# A minibinder against a Paucibacter aquatile protein

Our target was the PEP-CTERM protein-sorting domain-containing protein from Paucibacter aquatile.

Target sequence: MAESGLRLMIGAWLAVSAALAWSSPVVLRYETMALAAPSRYAYSYQVENLSFDDGVAWVSIDFETHLYDASSLVIRQLSAGWDGQVLAPTLGDPAQFDVFTTTGVLGRGGIATSFMIEFTWLGSGQPGAQDFKIWDPQSFDLQYQGRSVPAGATVPEPETWQLLALALLAAAGMRARLHRKSSKTPAAA

Starting binder sequence: MEEMFEKLKEALKRASSFKEMKIVFLFARLFQRIRKVAEERGEVTLEEVVEAFRQYLESEEYREPAVEFLIEFLGMFGVSREEVLEIIRRVLSR

Here is the predicted structure of the unmutated complex.
């Protein structure tokens, strides 16, 4: 009984911790498209603001030098109301594709689509996930950083059932800990 | 370094077009890269600072704002306008 309760509590704690680690306030999705020329690809990006209250106005996407030919980057499309530019690799930073809105911010619940850039791939296999950053256009501070996910990937969202599972785990853990504390814990001086 | 970000914020407020705003964002990003290198290594050379702007110094569209930004930025450290222009010439010649 006690050993099974402890294993269940540990298992539930690990599951809840993994779910919380998967919550992202901003999701950058990418779709990879092979082009006719050898080693030429395009990314089509979608930016979704799930829960970032400040709003998303400026995204910077890393094109690591050993994986992407920086001189081959060509912007093909930008979301309506957004502009963009490519920063060359300098001072140890990779090339970056920066996109930013000039008409406001992408508010909570908003989606901006159709950011397209072509490139020559230098890596093995197929081009994949990239690191990205969100910059504040007013303060120039870093607001968030993450890693892109493939289009169609499910991004975990906090749900009522996640909160219920956390409550059940806390209740089970408290029952187990109160049982142990009442039999073992010395009185605090 | 915070003085330069304040100047960039002022330039952003005065920007009257998307092109001007785009230039401000570009220079803010390049300045952030310079600051990161300076913090990591404890120093950055004047040539490295100017080299970070090469792409824009070679662009007809961005050359004038890039030169003026560098003059203002390096001037905060006592580098004269003439010295900045000489460093630019030297960097672009390699």
């Amino acid at each position: 009984m006690a050993e099974s309760g402890l294993r269940l509590m540990i298992g539930a704690w690990l599951a809840v911790s993994a779910a919380l680690a998967w919550s992202s306030p901003v999701v950058l999705r990418y779709e990879t498209m092979a082009l006719a020329a050898p080693s030429r690809y395009a990314y089509s990006y979608q930016v979704e603001n799930l829960s970032f209250d400040d709003g998303v106005a400026w995204v910077s996407i890393d094109f690591e030098t050993h994986l992407y030919d920086a001189s081959s980057l060509v912007i093909r499309q930008l979301s309506a109301g957004w502009d963009g530019q490519v920063l060359a690799p300098t001072l140890g930073d990779p090339a970056q594709f920066d996109v930013f809105t000039t008409t406001g911010v992408l508010g909570r619940g908003g989606i901006a689509t159709s950011f397209m850039i072509e490139f020559t791939w230098l890596g093995s296999g197929q081009p994949g996930a990239q690191d990205f950053k969100i910059w504040d256009p007013q303060s120039f501070d870093l607001q968030y950083q993450g890693r892109s996910v493939p289009a169609g990937a499910t991004v975990p969202e906090p749900e009522t059932w996640q909160l219920l599972a956390l409550a059940l785990l806390a209740a089970a853990g408290m029952r187990a800990r109160l049982h142990r504390k009442s039999s073992k814990t010395p009185a605090a001086a | 370094m915070e003085e330069m970000f304040e100047k960039l914020k002022e330039a952003l407020k005065r920007a009257s077009s998307f092109k001007e705003m785009k230039i401000v964002f570009l220079f803010a990003r390049l300045f952030q890269r310079i600051r990161k290198v300076a913090e990591e290594r404890g120093e950055v050379t004047l040539e490295e600072v100017v080299e970070a702007f090469r792409q824009y110094l070679e662009s007809e569209e961005y050359r004038e704002p890039a030169v003026e930004f560098l003059i203002e930025f390096l001037g905060m450290f006592g580098v004269s306008r003439e010295e900045v222009l000489e460093i630019i010439r030297r960097v672009l010649s390699r």

All structures and binding effects here were predicted, so experiments might show something different.

## The second helix and the target's strands

We began with mutant F18A; predicted target binding was preserved. On the binder's second helix, F18 had rested against target T102, whereas alanine only grazed target D83. The ring apparently contributed little, and the starting sequence remained our working design.

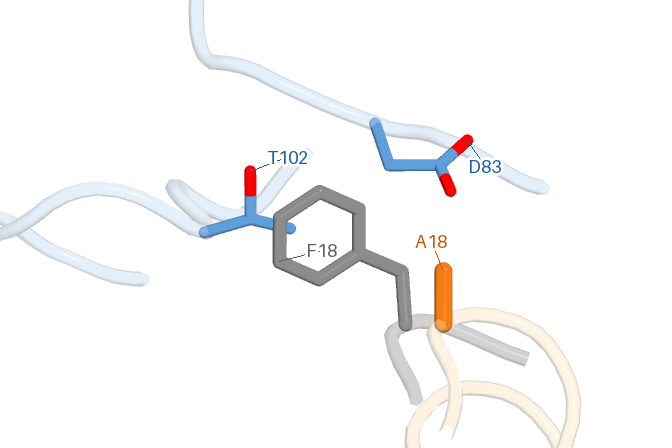
F18A near target D83 and T102, with the old side chain gray, the new one orange and target residues blue. These views use one predicted model apiece and draw its polar contacts as dashes; a bond that most other predictions lack is treated as absent in the text.

Relative to the working design, A28E made a poorer predicted binder. Both alanine and glutamate, midway along the same helix, lay against target F140. The contact survived, so the cost may have come from putting a larger, charged group beside a nonpolar ring.

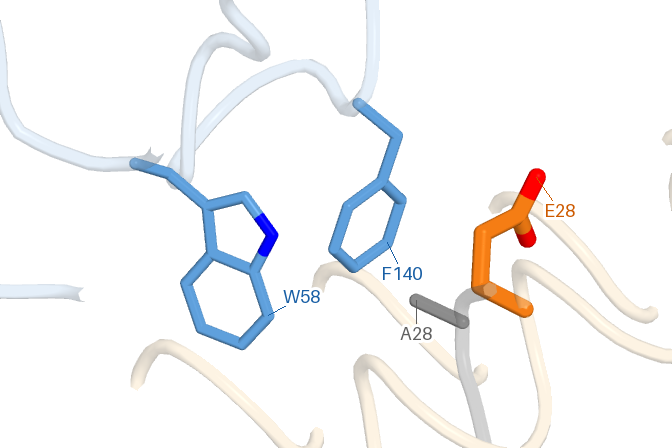
A28E beside target W58 and F140.

Carrying F18Y and R29T, the binder was impaired in modelled binding. Tyrosine kept the contact with target T102. Binder R29, however, had touched target W58, L87 and W135, hydrogen-bonded to Q96 and formed a salt bridge with D98, and threonine retained only L87. That loss seemed the likelier cause, although the replacements came together.

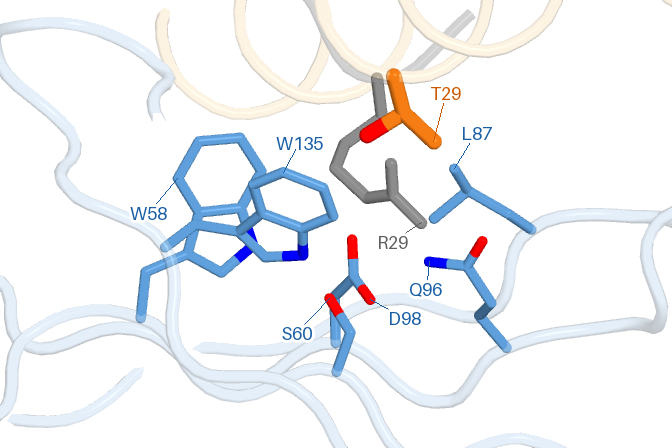
R29T among target W58, L87, Q96, D98 and W135.

Given L26M and R29E, the binder was expected to bind about as well as the working design. Methionine kept leucine's contact with target Q85 but lost L87, which binder L30 picked up. Glutamate sat near the like charge of target D98, yet still reached W58 and L87 and hydrogen-bonded to S60. Perhaps reach and hydrogen bonding mattered more here than positive charge. Neither replacement was kept.

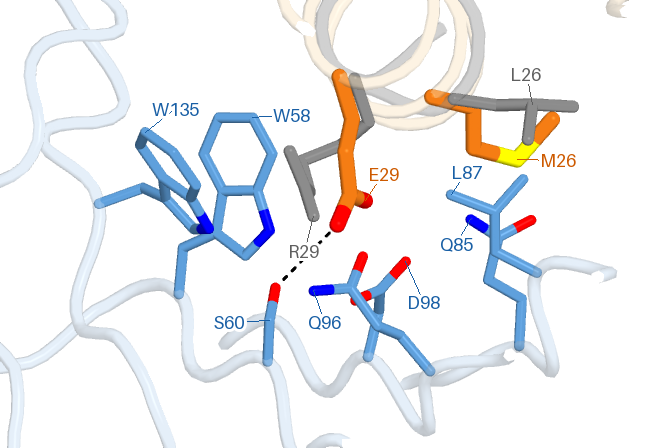
R29E and L26M with target W58, S60, Q85, L87 and D98.

## The target's loops around F140 and L91

Next came mutant Q32K; predicted target binding was enhanced. Glutamine, on the second helix, had touched target W135 and hydrogen-bonded to the backbone of F140. Lysine lay against both aromatic residues without that bond, suggesting that its long hydrocarbon stem suited the rings. Contacts also shifted elsewhere, with binder L26 moving from target L87 to F100. This became the working design.

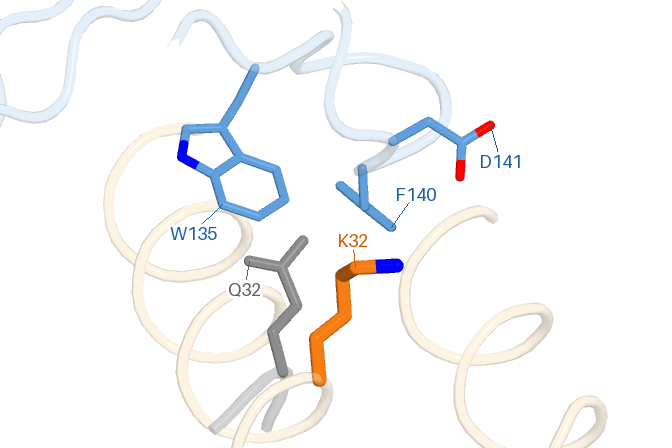
Q32K beside target W135, F140 and D141.

Relative to this new working design, V37R with Y62F made an equivalent predicted binder. Arginine settled against target L91, which valine had only brushed. On the binder's fourth helix, removing the tyrosine hydroxyl cost a hydrogen bond to target Q85. The gain and loss may have cancelled, or both may have been minor, and the pair was left behind.

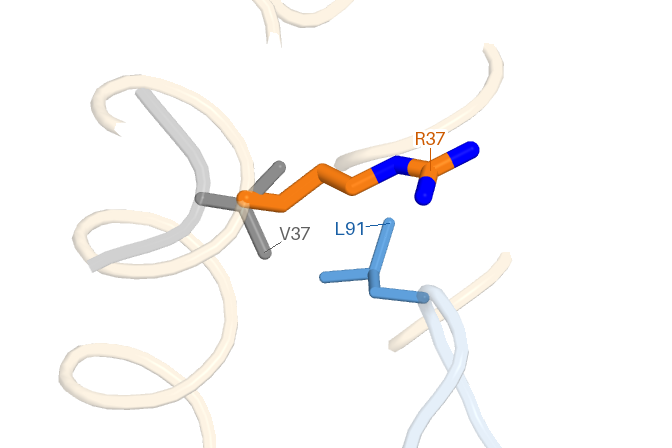
V37R next to target L91.

Carrying L26D and R33A, the binder was severely impaired in predicted binding. Binder L26 had contacted target Q85 and F100, while binder R33 had held a target loop through the L91 backbone and a salt bridge with D93. The mutant could not be placed reliably on the target, leaving its contacts unknown. Either a charge beside F100 or the missing arginine could have been responsible.

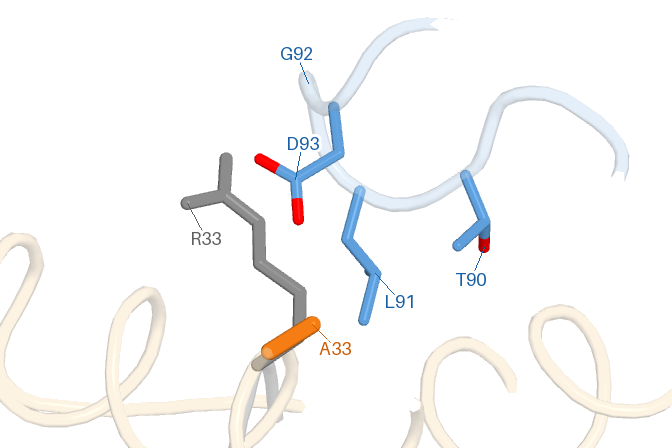
R33A at target T90, L91, G92 and D93.

With K9V and F18S, the binder was expected to bind worse than the working design. On the first helix, valine maintained lysine's contact with target F140. Serine gave up the ring's packing on target D83 and scarcely reached T102. Since alanine had earlier been tolerated at binder position 18, losing the ring was not a sufficient explanation, and the contacts left the cause open.

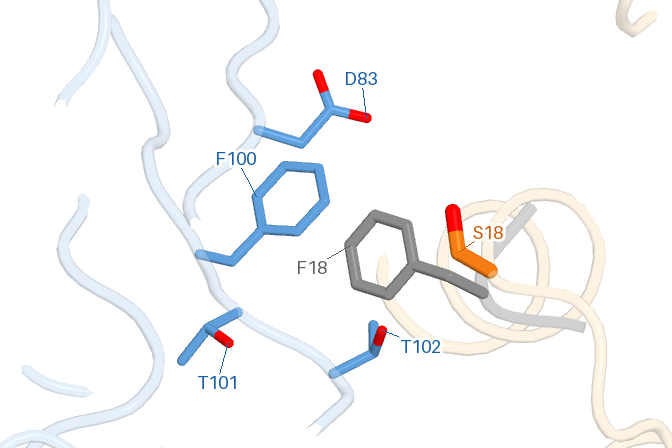
F18S near target D83, F100, T101 and T102.

## The surface around target W58 and P137

Then came mutant L12A with R29A; computed target binding was greatly diminished. Binder L12, on the first helix, lost only glancing contacts with target P137 and Q138. Binder R29 had more to lose: packing on target W58 and W135, hydrogen bonds to S60 and Q96, and the D98 salt bridge. Alanine hardly reached this surface, plausibly leaving its polar groups without a partner.

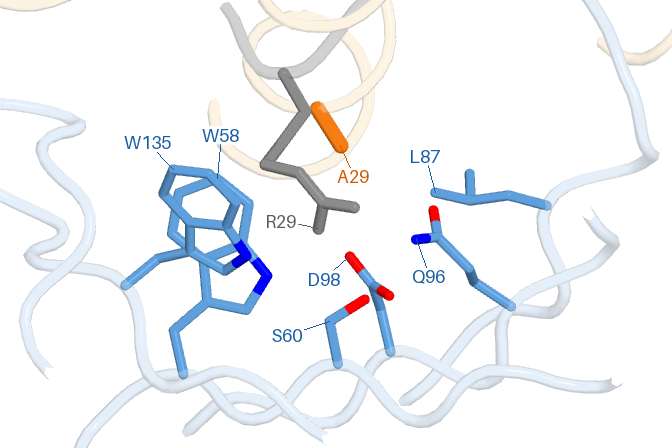
R29A facing target W58, S60, Q96, D98 and W135.

Against the working design, L12A with A28T made a poorer predicted binder. Alanine at position 12 just skimmed target F140, and threonine at 28 kept the existing contact with that ring. Both larger, more polar residues at binder position 28 had now accompanied a setback, which suggested a snug nonpolar site, though L12A could have contributed here.

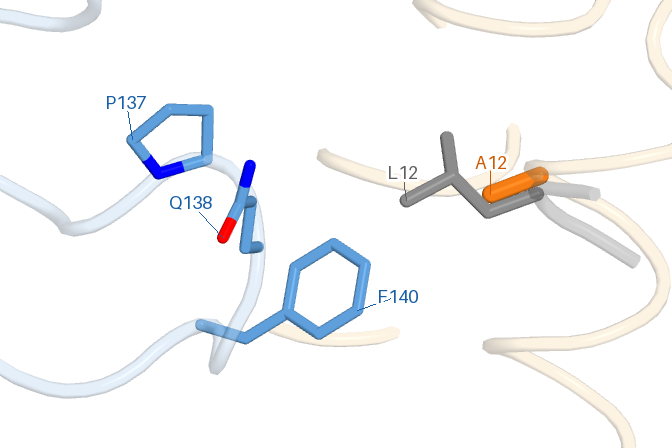
L12A near target P137, Q138 and F140.

Carrying R29S and Q55Y, the binder was impaired in modelled binding. Serine lost arginine's hydrogen bonds and salt bridge, making only faint contact with target W58, L87 and D98. On the third helix, tyrosine still leaned on target A88 but lacked glutamine's hydrogen bonds to the V86 and A88 backbone. Both replacements removed polar links, and either might have mattered.

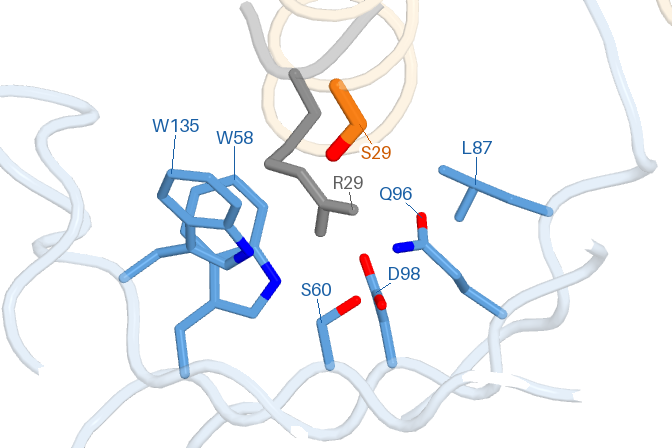
R29S among target W58, S60, L87, Q96 and D98.

Given F25L and R29H, the binder was expected to bind better than the working design. Leucine, on the second helix, kept phenylalanine's contacts with target W58 and P137 and added F100. Histidine gave up target W58 and S60 but nestled against L87, Q96 and W135, hydrogen-bonding to Q96 and D98. That fitted the idea that position 29 needed a polar side chain with enough reach, even without a salt bridge. The credit belonged to the pair, and both joined Q32K in the working design.

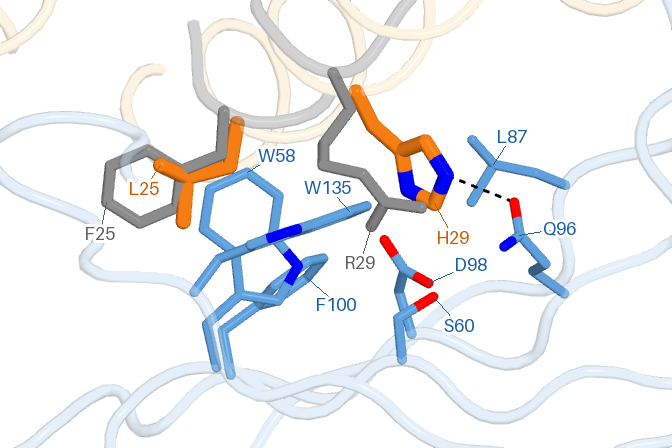
R29H and F25L with target W58, L87, Q96, D98, F100 and W135.

## Along the target from Q85 to P94

That brought us to mutant R33Y with V37T; predicted target binding was sharply diminished. Binder R33 had hydrogen-bonded to target T90, Q96 and the backbone of A88 and P94, and paired with the charge of D93. Binder V37 had touched target L91. No dependable bound arrangement emerged for the mutant. Tyrosine probably could not replace arginine's charge and several donors, although threonine's share remained unknown.

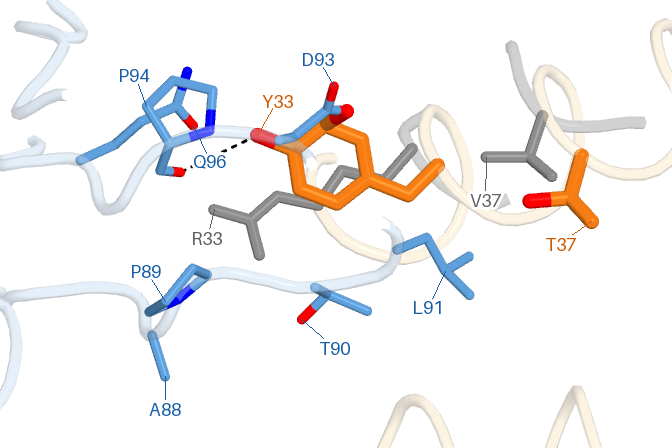
R33Y and V37T by target A88, T90, L91, D93, P94 and Q96.

Relative to the working design, L30Q with V37A made a better predicted binder. Leucine had packed against target L87, whereas glutamine only brushed L87 and T90, and alanine preserved valine's contact with target L91. Those local changes did not explain the gain. The second helix may have settled differently, since binder F18, L25 and R33 picked up target D83, F140 and L87, respectively. Both replacements entered the working design.

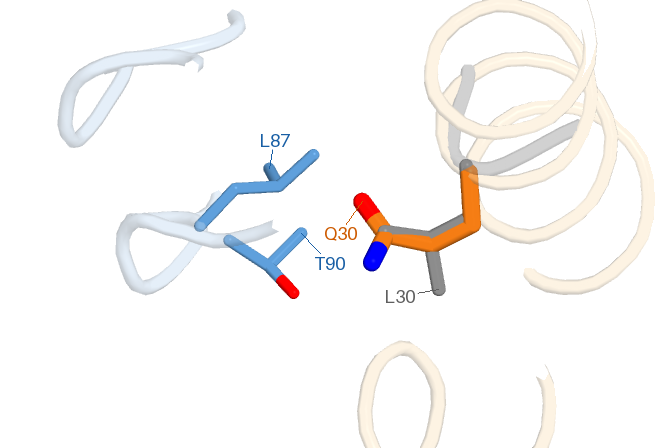
L30Q beside target L87 and T90.

Carrying Y62F as its only new replacement, the binder was essentially unchanged in predicted binding. Either ring made just marginal contact with target Q85, so the hydroxyl seemed dispensable. The working design kept its tyrosine.

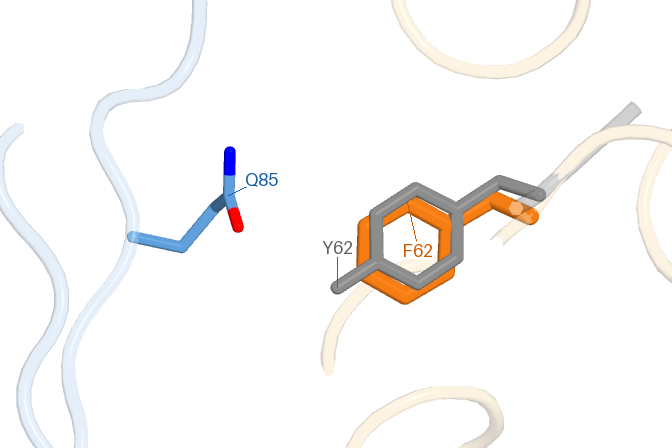
Y62F near target Q85.

With Q30R and I34M, the binder was expected to bind far worse. The new arginine met target T90 and hydrogen-bonded to the A88 backbone, while methionine stayed on target L91 as isoleucine had. Meanwhile, binder R33 lost its own bond to A88 and its contact with L87. Two arginines a helical turn apart may have competed for the same loop, though a cost from methionine could not be excluded.

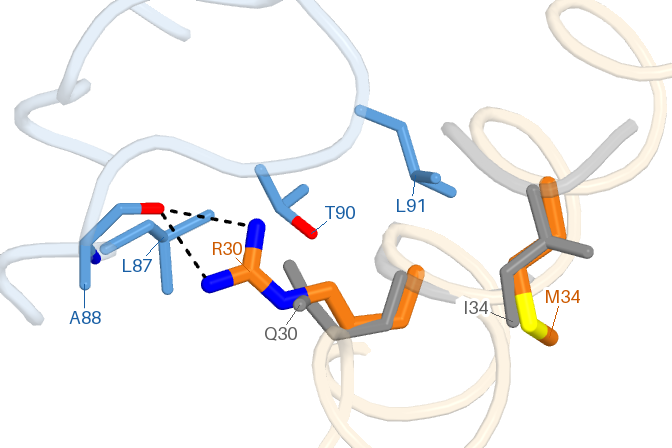
Q30R and I34M with target L87, A88, T90 and L91.

We then had mutant F77Y; computed target binding was preserved. Neither side chain at this fourth-helix position made lasting contact with the target, which probably explained the indifference. The replacement was not kept.

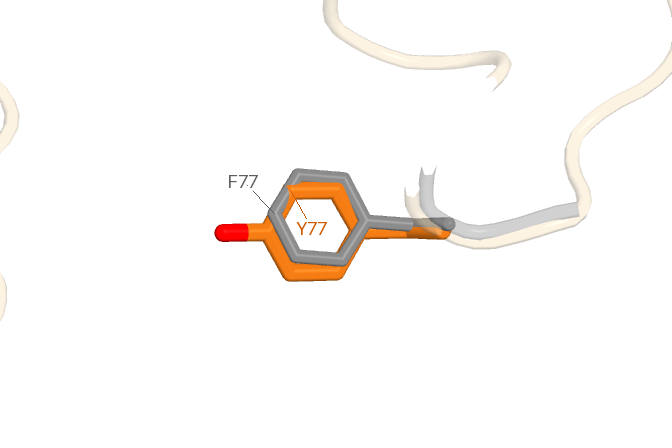
F77Y, with no target residue close enough to be drawn.

## The interface as a whole

The best design carried F25L, R29H, L30Q, Q32K and V37A. It was predicted to bind far better than the starting design, with a confidently modelled interface.

Final binder sequence: MEEMFEKLKEALKRASSFKEMKIVLLFAHQFKRIRKAAEERGEVTLEEVVEAFRQYLESEEYREPAVEFLIEFLGMFGVSREEVLEIIRRVLSR

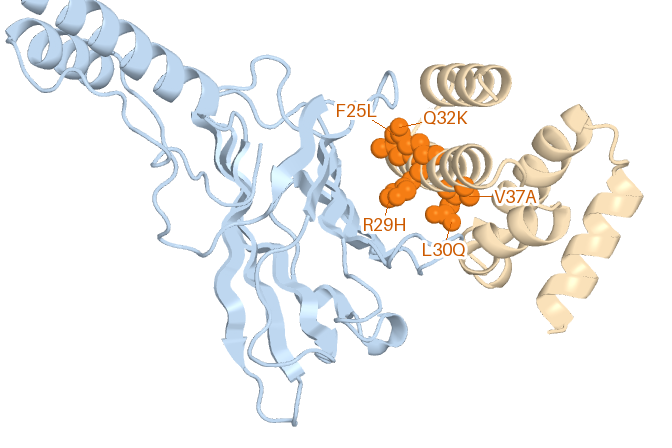
The final complex, with the target pale blue, the binder pale orange and side chains that differed from the start as orange spheres.

So what did this target want? The predictions favored a helix laid across its strands, gripping the neighbouring loops. At binder position 29, they favored a polar side chain long enough to hydrogen-bond near target Q96 and D98, with histidine, alongside leucine at 25, faring best. At binder position 33, they favored keeping arginine for target D93 and the surrounding backbone, although neither 29 nor 33 was ever changed alone.

Around target F140, the predictions favored alanine at binder position 28 and lysine at 32, each supported by a single replacement, with binder F5, L8 and K9 also surrounding the ring. Target L91 was covered by nonpolar binder I34 and A37, the latter favored together with glutamine at 30. Binder K22 and K36 supplied salt bridges to target D83 and D93 but were never varied, and binder Q55 bonded to the target backbone.

The predictions argued against short side chains at binder position 29, larger polar ones at 28, and giving up arginine at 33. They also cast suspicion on aspartate at 26 and arginine at 30, each seen only within a pair that fared very badly.